User: The target is a NADAR domain-containing protein from Burkholderiaceae.

Target sequence: MRKVDNFTLFFGADDALSNWHPCRFSYHGVDFTSVEHFMMFSKAKLFGDENAAAEILAARHPKDQKAIGRGVKGFDLATWEGKRESIVYVGCREKFAQNPGLRSLLLATAPTELVEASPYDRIWGVGLGERDPLILDKAYWRGTNLLGITLMKVRDTLSR

Starting binder: SLSKEEQDRIRKRIAKKIYERLLNGETIDPKADAEYLREYVKKMYSKLTKEQREFLLKVARVIASGDKSLFVDDLKADAVAFSVIFLIDPSDFQ

This is the structural model for those sequences.
Amino acid sequence: MRKVDNFTLFFGADDALSNWHPCRFSYHGVDFTSVEHFMMFSKAKLFGDENAAAEILAARHPKDQKAIGRGVKGFDLATWEGKRESIVYVGCREKFAQNPGLRSLLLATAPTELVEASPYDRIWGVGLGERDPLILDKAYWRGTNLLGITLMKVRDTLSR
Amino acid sequence: SLSKEEQDRIRKRIAKKIYERLLNGETIDPKADAEYLREYVKKMYSKLTKEQREFLLKVARVIASGDKSLFVDDLKADAVAFSVIFLIDPSDFQ
Repeated sequence: MRKVDNFTLFFGADDALSNWHPCRFSYHGVDFTSVEHFMMFSKAKLFGDENAAAEILAARHPKDQKAIGRGVKGFDLATWEGKRESIVYVGCREKFAQNPGLRSLLLATAPTELVEASPYDRIWGVGLGERDPLILDKAYWRGTNLLGITLMKVRDTLSR
Repeated sequence: SLSKEEQDRIRKRIAKKIYERLLNGETIDPKADAEYLREYVKKMYSKLTKEQREFLLKVARVIASGDKSLFVDDLKADAVAFSVIFLIDPSDFQ
């Protein structure tokens, strides 16, 4: 992650703020190894694909977990879009709440605005890479930065 | 008539409907809605972990209060994730 002006820019699996970053947390007795793992498991459960849910829990690599999640039977985009923000919030909250080192990193970013500097993702990120000078001007953002918004909510929850 | 799977499916559907009311900040009958959830916890006692039972009983207390201000954003997200993972009935999507 890189602090520039009032922003903290992050991108990539090696970044502690990334949903792909390796971590360990549990949610009501189920164990996960990343927020991506939690998201894909929750997606399979949402659509009742119990085989996919079991395969996702068994998969060690985020790429495999995501691939299984793409094939979830009965998938409906509108239903997923209606639930995914709450799911990601809970996954992020548990990741940072249950890992004290990661929690300290997240809290130390205050009061900066967290920005997923993804040149590709316009939903979770801003559609601009961290080296693009336009990233420092929100008028030029091509994405909603939904992950950055979610992480700031989690940061606020955990600071209280 | 009603197999074990059918009974479990009905119970999950009832619990999900109560959670959906909570997400919208509304209850039709706070005491009855909370009691359905308490009865689910009682009937599913050995199939739920201690943490899951405690969460559902917390939700039941919030429902029983009738106080919409107790349904904060953190609890709303938690209720969505919990219902998706543990309470959703696959037959709702056929």

All structures and binding outcomes here are computed predictions, not assay results.

In the first trial, does V72D/F93N retain, exceed or fall short of the starting design's binding?

Reply: It is predicted to exceed it, and becomes the parent. Neither loop position held a lasting contact before. D72 still has none, but N93 grazes target F47 and G48, while binder V84 and P90 gain contacts with target I87 and E50. Neither edit can be credited alone.

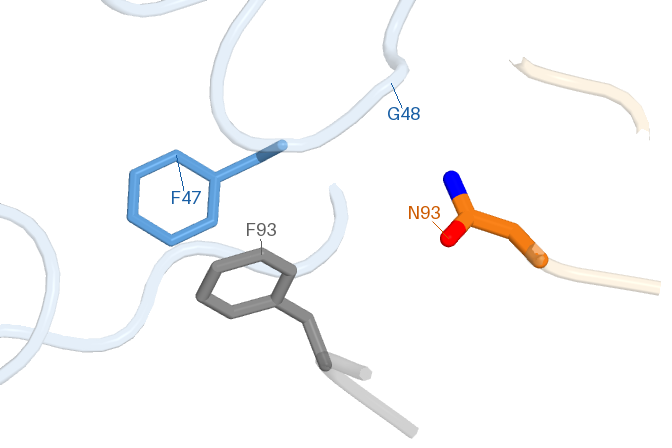
F93N near target F47 and G48, with the old binder overlaid on the new pose (old side chain gray, new orange, target blue). Only one of the repeated predictions is pictured each time, with dashes for its possible hydrogen bonds; only those that persist from model to model count as bonds in the text.

User: Would A77G/I88L make the complex more or less stable?

Reply: Less stable, by prediction. In helix 4, A77 rests against target S86 and Y89, whereas glycine only skims S86 and V90 and may loosen the helix. L88 keeps isoleucine's contact with target L46.

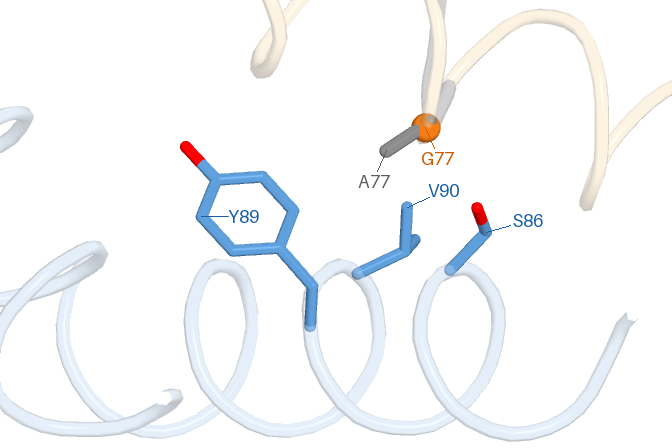
A77G with target S86, Y89 and V90.

User: Is E20S/I85L/F86Y going to bind worse?

Reply: Yes, far worse in the prediction, with no reliable placement on the target. E20 only brushes target K83, but I85 nestles among target Y27, F38, F41 and S42, and F86 meets Y27, H28 and V30. Different branching or an added hydroxyl may fit this largely nonpolar patch poorly.

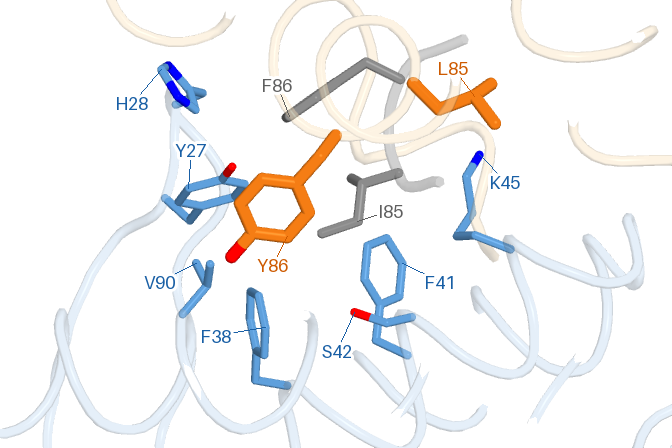
I85L/F86Y overlaid on the parent's pose, near target Y27, H28, F38 and F41.

User: Does A77S/D78S bind more tightly than the parent?

Reply: No, predicted binding is far weaker, and the pose is uncertain. Beside A77 in helix 4, D78 hydrogen-bonds to target Y27 and forms a salt bridge with R93. Short, neutral serine cannot replace that charge pairing, a likely cause.

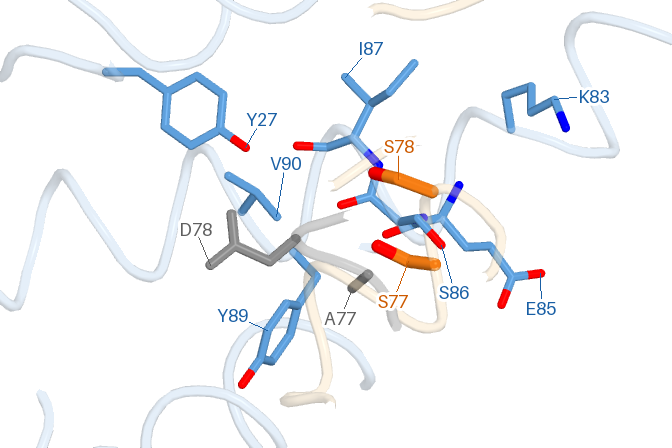
A77S/D78S overlaid on the parent's pose, near target Y27, S86 and Y89.

User: How does E20K/F82E compare with the parent?

Reply: It is predicted to fall far short, with no dependable pose. F82 lies against target H28 and shares a backbone hydrogen bond with Y27. Glutamate replaces that ring with a charge, while K20 may be repelled by target K83.

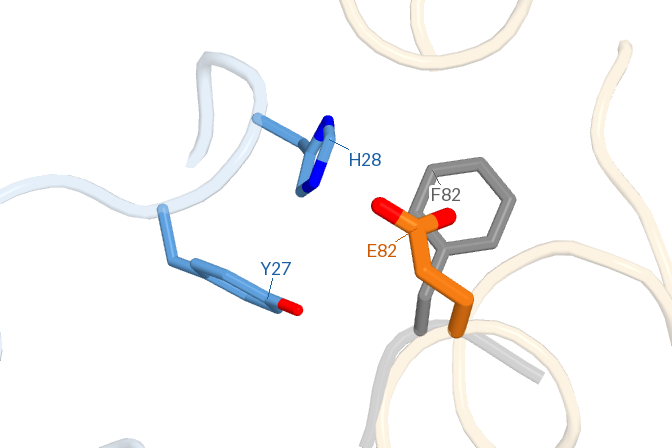
F82E with target Y27 and H28.

User: What would I85V/P90A do to the complex's stability?

Reply: It is modelled as about equally stable, so the parent stays. V85 reaches isoleucine's partners only lightly, and loop residue 90 shifts from target E50 to G48. A smaller branched side chain seems tolerable at 85.

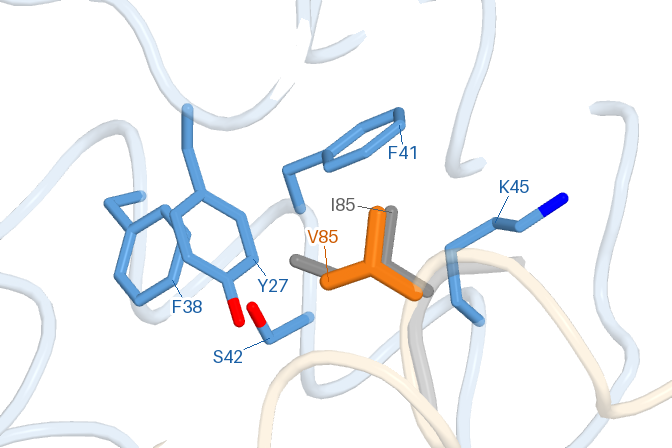
I85V with target Y27, F38, F41, S42 and K45.

User: Will N24L/F55Y bind worse?

Reply: Yes, worse, as predicted binding goes. Residue 24, in helix 1, stays off the interface, and Y55, in helix 3, meets target H28 as phenylalanine does. Binder V84, I88 and P90 lose contacts with target I87, L46 and E50, for no evident local reason.

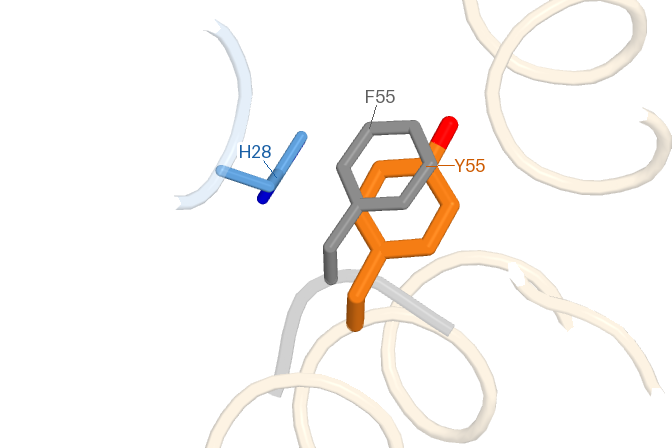
F55Y with target H28.

User: Does N24W/A77N/D78Y bind more tightly?

Reply: No, computed binding is far weaker, without a trustworthy pose. N24 has no partner to lose, but tyrosine removes D78's charge pairing with target R93, and asparagine may crowd the space A77 fills beside target S86 and Y89.

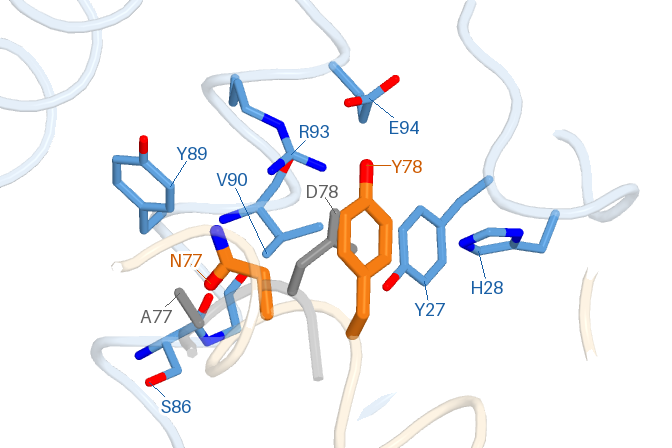
A77N/D78Y overlaid on the parent's pose, near target Y27, S86, Y89 and R93.

User: Does A60T/A79I/I88N match, exceed or fall short of the parent?

Reply: It exceeds it in the prediction and becomes the new parent. Residues 60 and 79 stay clear of the target. In the loop after helix 4, I88 leaned on target L46, whereas N88 hydrogen-bonds to the backbone of K45 and L46. That plausibly drives the gain, though V84 loses target I87 and no trial isolates I88N.

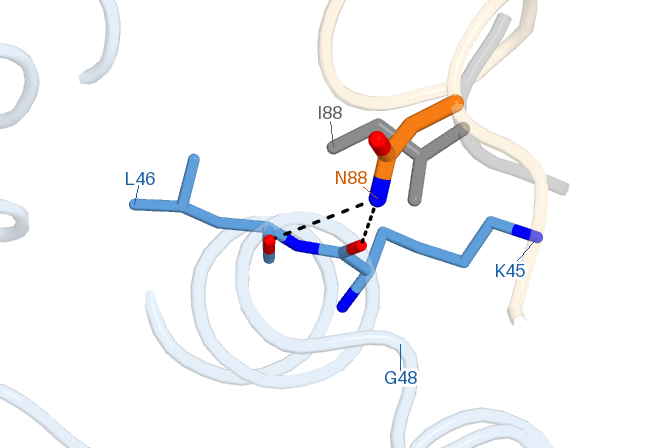
I88N with target K45, L46 and G48.

User: With Y45H/T49V, is the complex more or less stable?

Reply: More stable, the prediction says, so both edits carry forward. Residue 45, in helix 2, stays away from the target. T49 grazes target H28, and V49 grazes G29 too. These faint contacts hardly explain the gain.

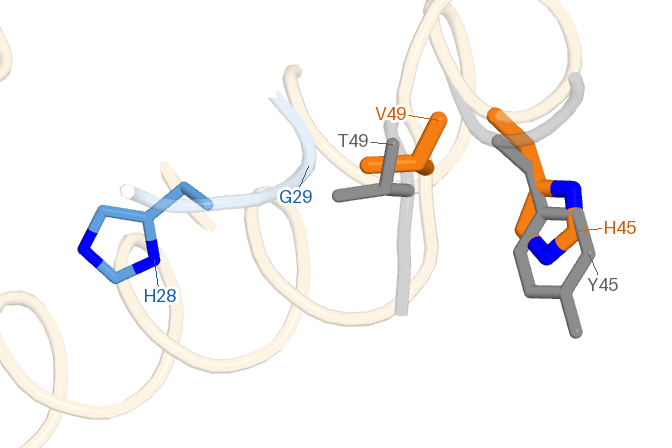
Y45H/T49V with target H28 and G29.

User: Is F55Y/F82V/N88Q a worse binder?

Reply: Yes, it is expected to be far worse. Y55 keeps target H28, but V82 loses it and the backbone hydrogen bond to Y27, which it now merely touches. Q88 loses asparagine's hydrogen bonds, perhaps by being too long. Bonds that the parent now makes, from E51 to target H28 and from N93 to the L46 and G48 backbone, also vanish.

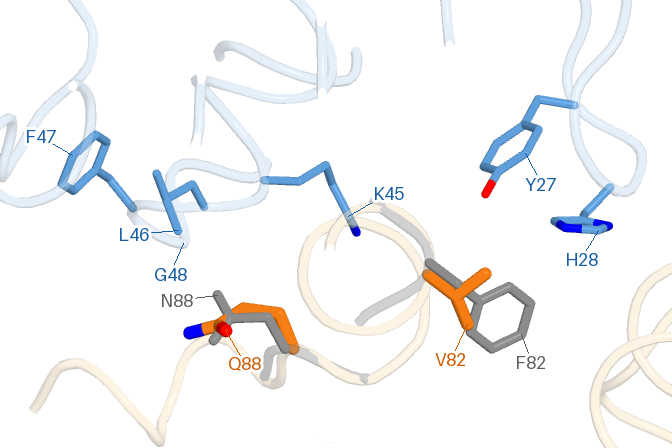
F82V/N88Q with target Y27, H28, K45 and L46.

User: Is binding tighter with D74Y/I85P?

Reply: No, it is predicted to be far weaker. Y74 still touches target Y89 but loses aspartate's hydrogen bond to it and salt bridge with R93. P85 retains only target F41 and probably distorts helix 4. N93 also loses its hydrogen bonds.

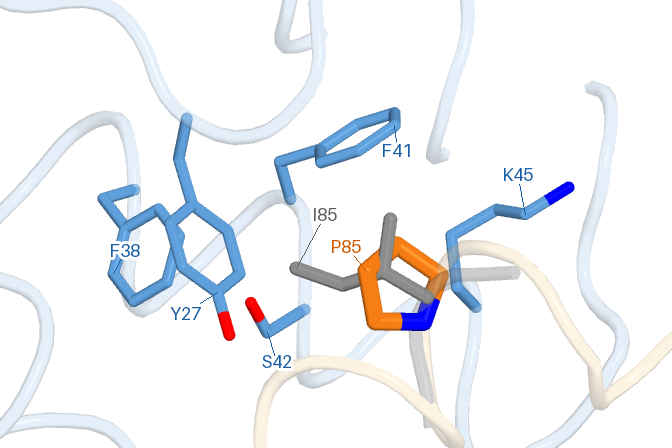
I85P with target Y27, F38, F41, S42 and K45.

User: How does Q52H/F55Q measure up to the parent?

Reply: It falls short in the model. Both helix 3 residues still touch target H28, and H52 preserves the hydrogen bond to its backbone. Glutamine may cover H28 less well than phenylalanine. Farther off, V84 loses target S42 and N93 its bond to G48.

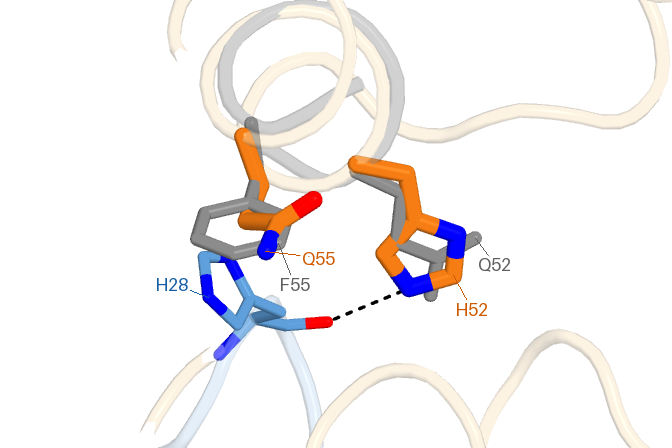
Q52H/F55Q with target H28.

User: Would F55T/N93W raise or lower stability?

Reply: It lowers predicted stability. T55 still meets target H28, with a smaller side chain. W93 spreads across target L46, F47 and G48 but loses the hydrogen bond to G48, and V84 loses S42. New bonds from E51 to the target's H28 and G29 backbone apparently cannot compensate.

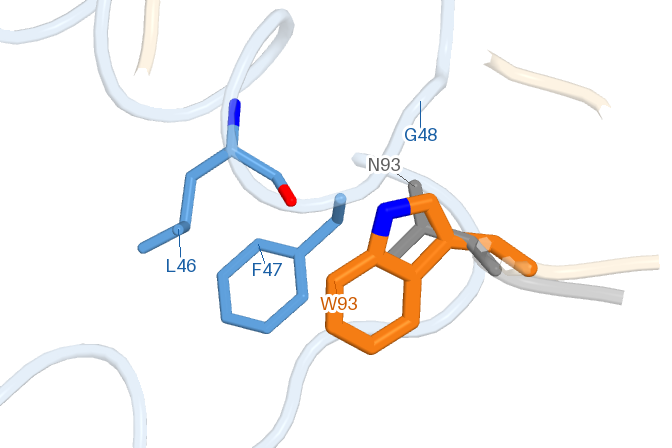
N93W with target L46, F47 and G48.

User: Is D74S/F86E going to bind worse?

Reply: Yes, the prediction is worse. S74 hydrogen-bonds to target Y89 and R93 but cannot form the salt bridge. E86 gives up all of phenylalanine's contacts, probably because a charge suits that patch poorly, and F82 loses its bond to target Y27.

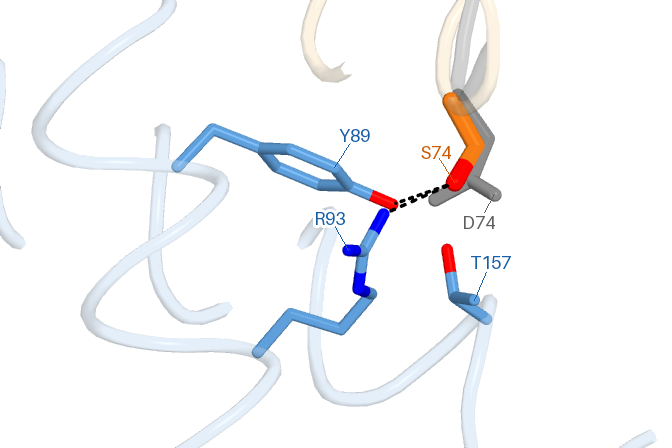
D74S with target Y89, R93 and T157.

User: Does V49A/V80M/F86Q bind more tightly?

Reply: No, modelled binding is far weaker. M80 adds target K83 to valine's contact with S86, but A49 loses touch and Q86 only skims target H28. The hydrogen bonds of E51 and F82 go too. Losing the F86 ring is a likely contributor.

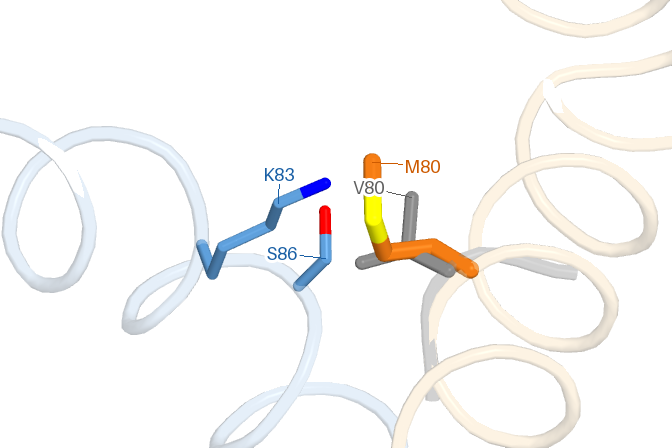
V80M with target K83 and S86.

User: Does E51R/V80K/P90R retain the parent's binding?

Reply: It is predicted to fall short. R51 and K80 keep their contacts with target H28 and S86, but R90 leaves target E50 and just brushes G48. N93 loses its hydrogen bonds, suggesting that proline helps position this loop.

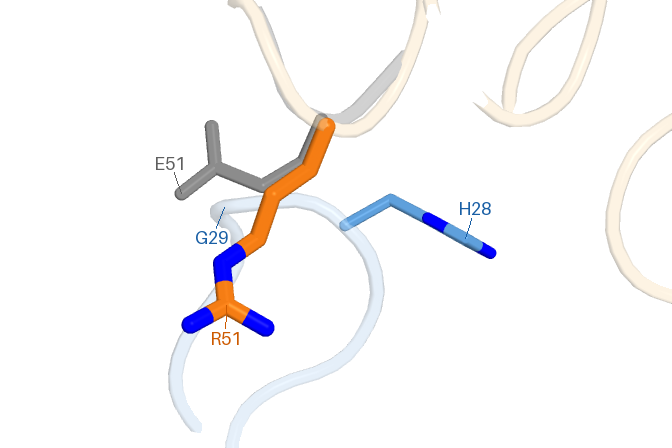
E51R with target H28 and G29.

User: Which design is best overall, and what does this target want?

Reply: The best combines V72D/F93N, A60T/A79I/I88N and Y45H/T49V. It is predicted to bind far better than the start, with a confidently modelled interface.

Final binder: SLSKEEQDRIRKRIAKKIYERLLNGETIDPKADAEYLREYVKKMHSKLVKEQREFLLKVTRVIASGDKSLFDDDLKADIVAFSVIFLNDPSDNQ

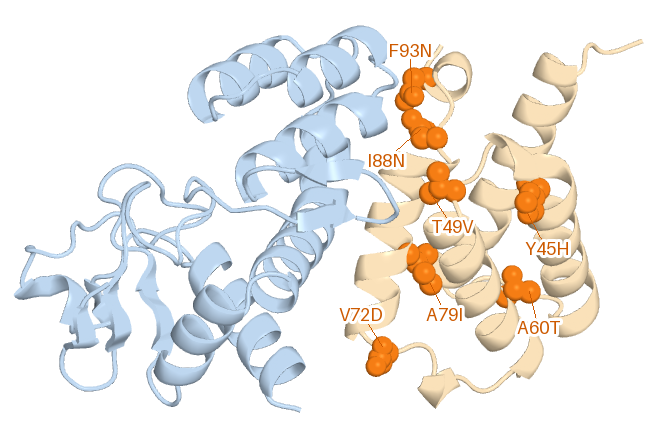
The final complex, with the target pale blue, the binder pale orange and changed side chains as orange spheres.

The predictions favor an interface carried by helix 4, though grouped edits leave individual roles inferred. It needs acidic D74 and D78 facing target R93, small alanines at 77 and 81, and nonpolar V80 and V84. A branched isoleucine or valine suits 85, beside target F38 and F41, and phenylalanines suit 82 and 86, by target Y27 and H28.

In helix 3, the predictions favor E51, Q52 and F55 around target H28. In the final loop, they favor P90 and short amides at 88 and 93, which hydrogen-bond to the target backbone at K45, L46 and G48.

They argue against neutralizing D74 or D78, putting glycine at 77 or proline at 85, replacing the phenylalanines at 55, 82 and 86, even with tyrosine at 55 or 86, and enlarging N88 or N93.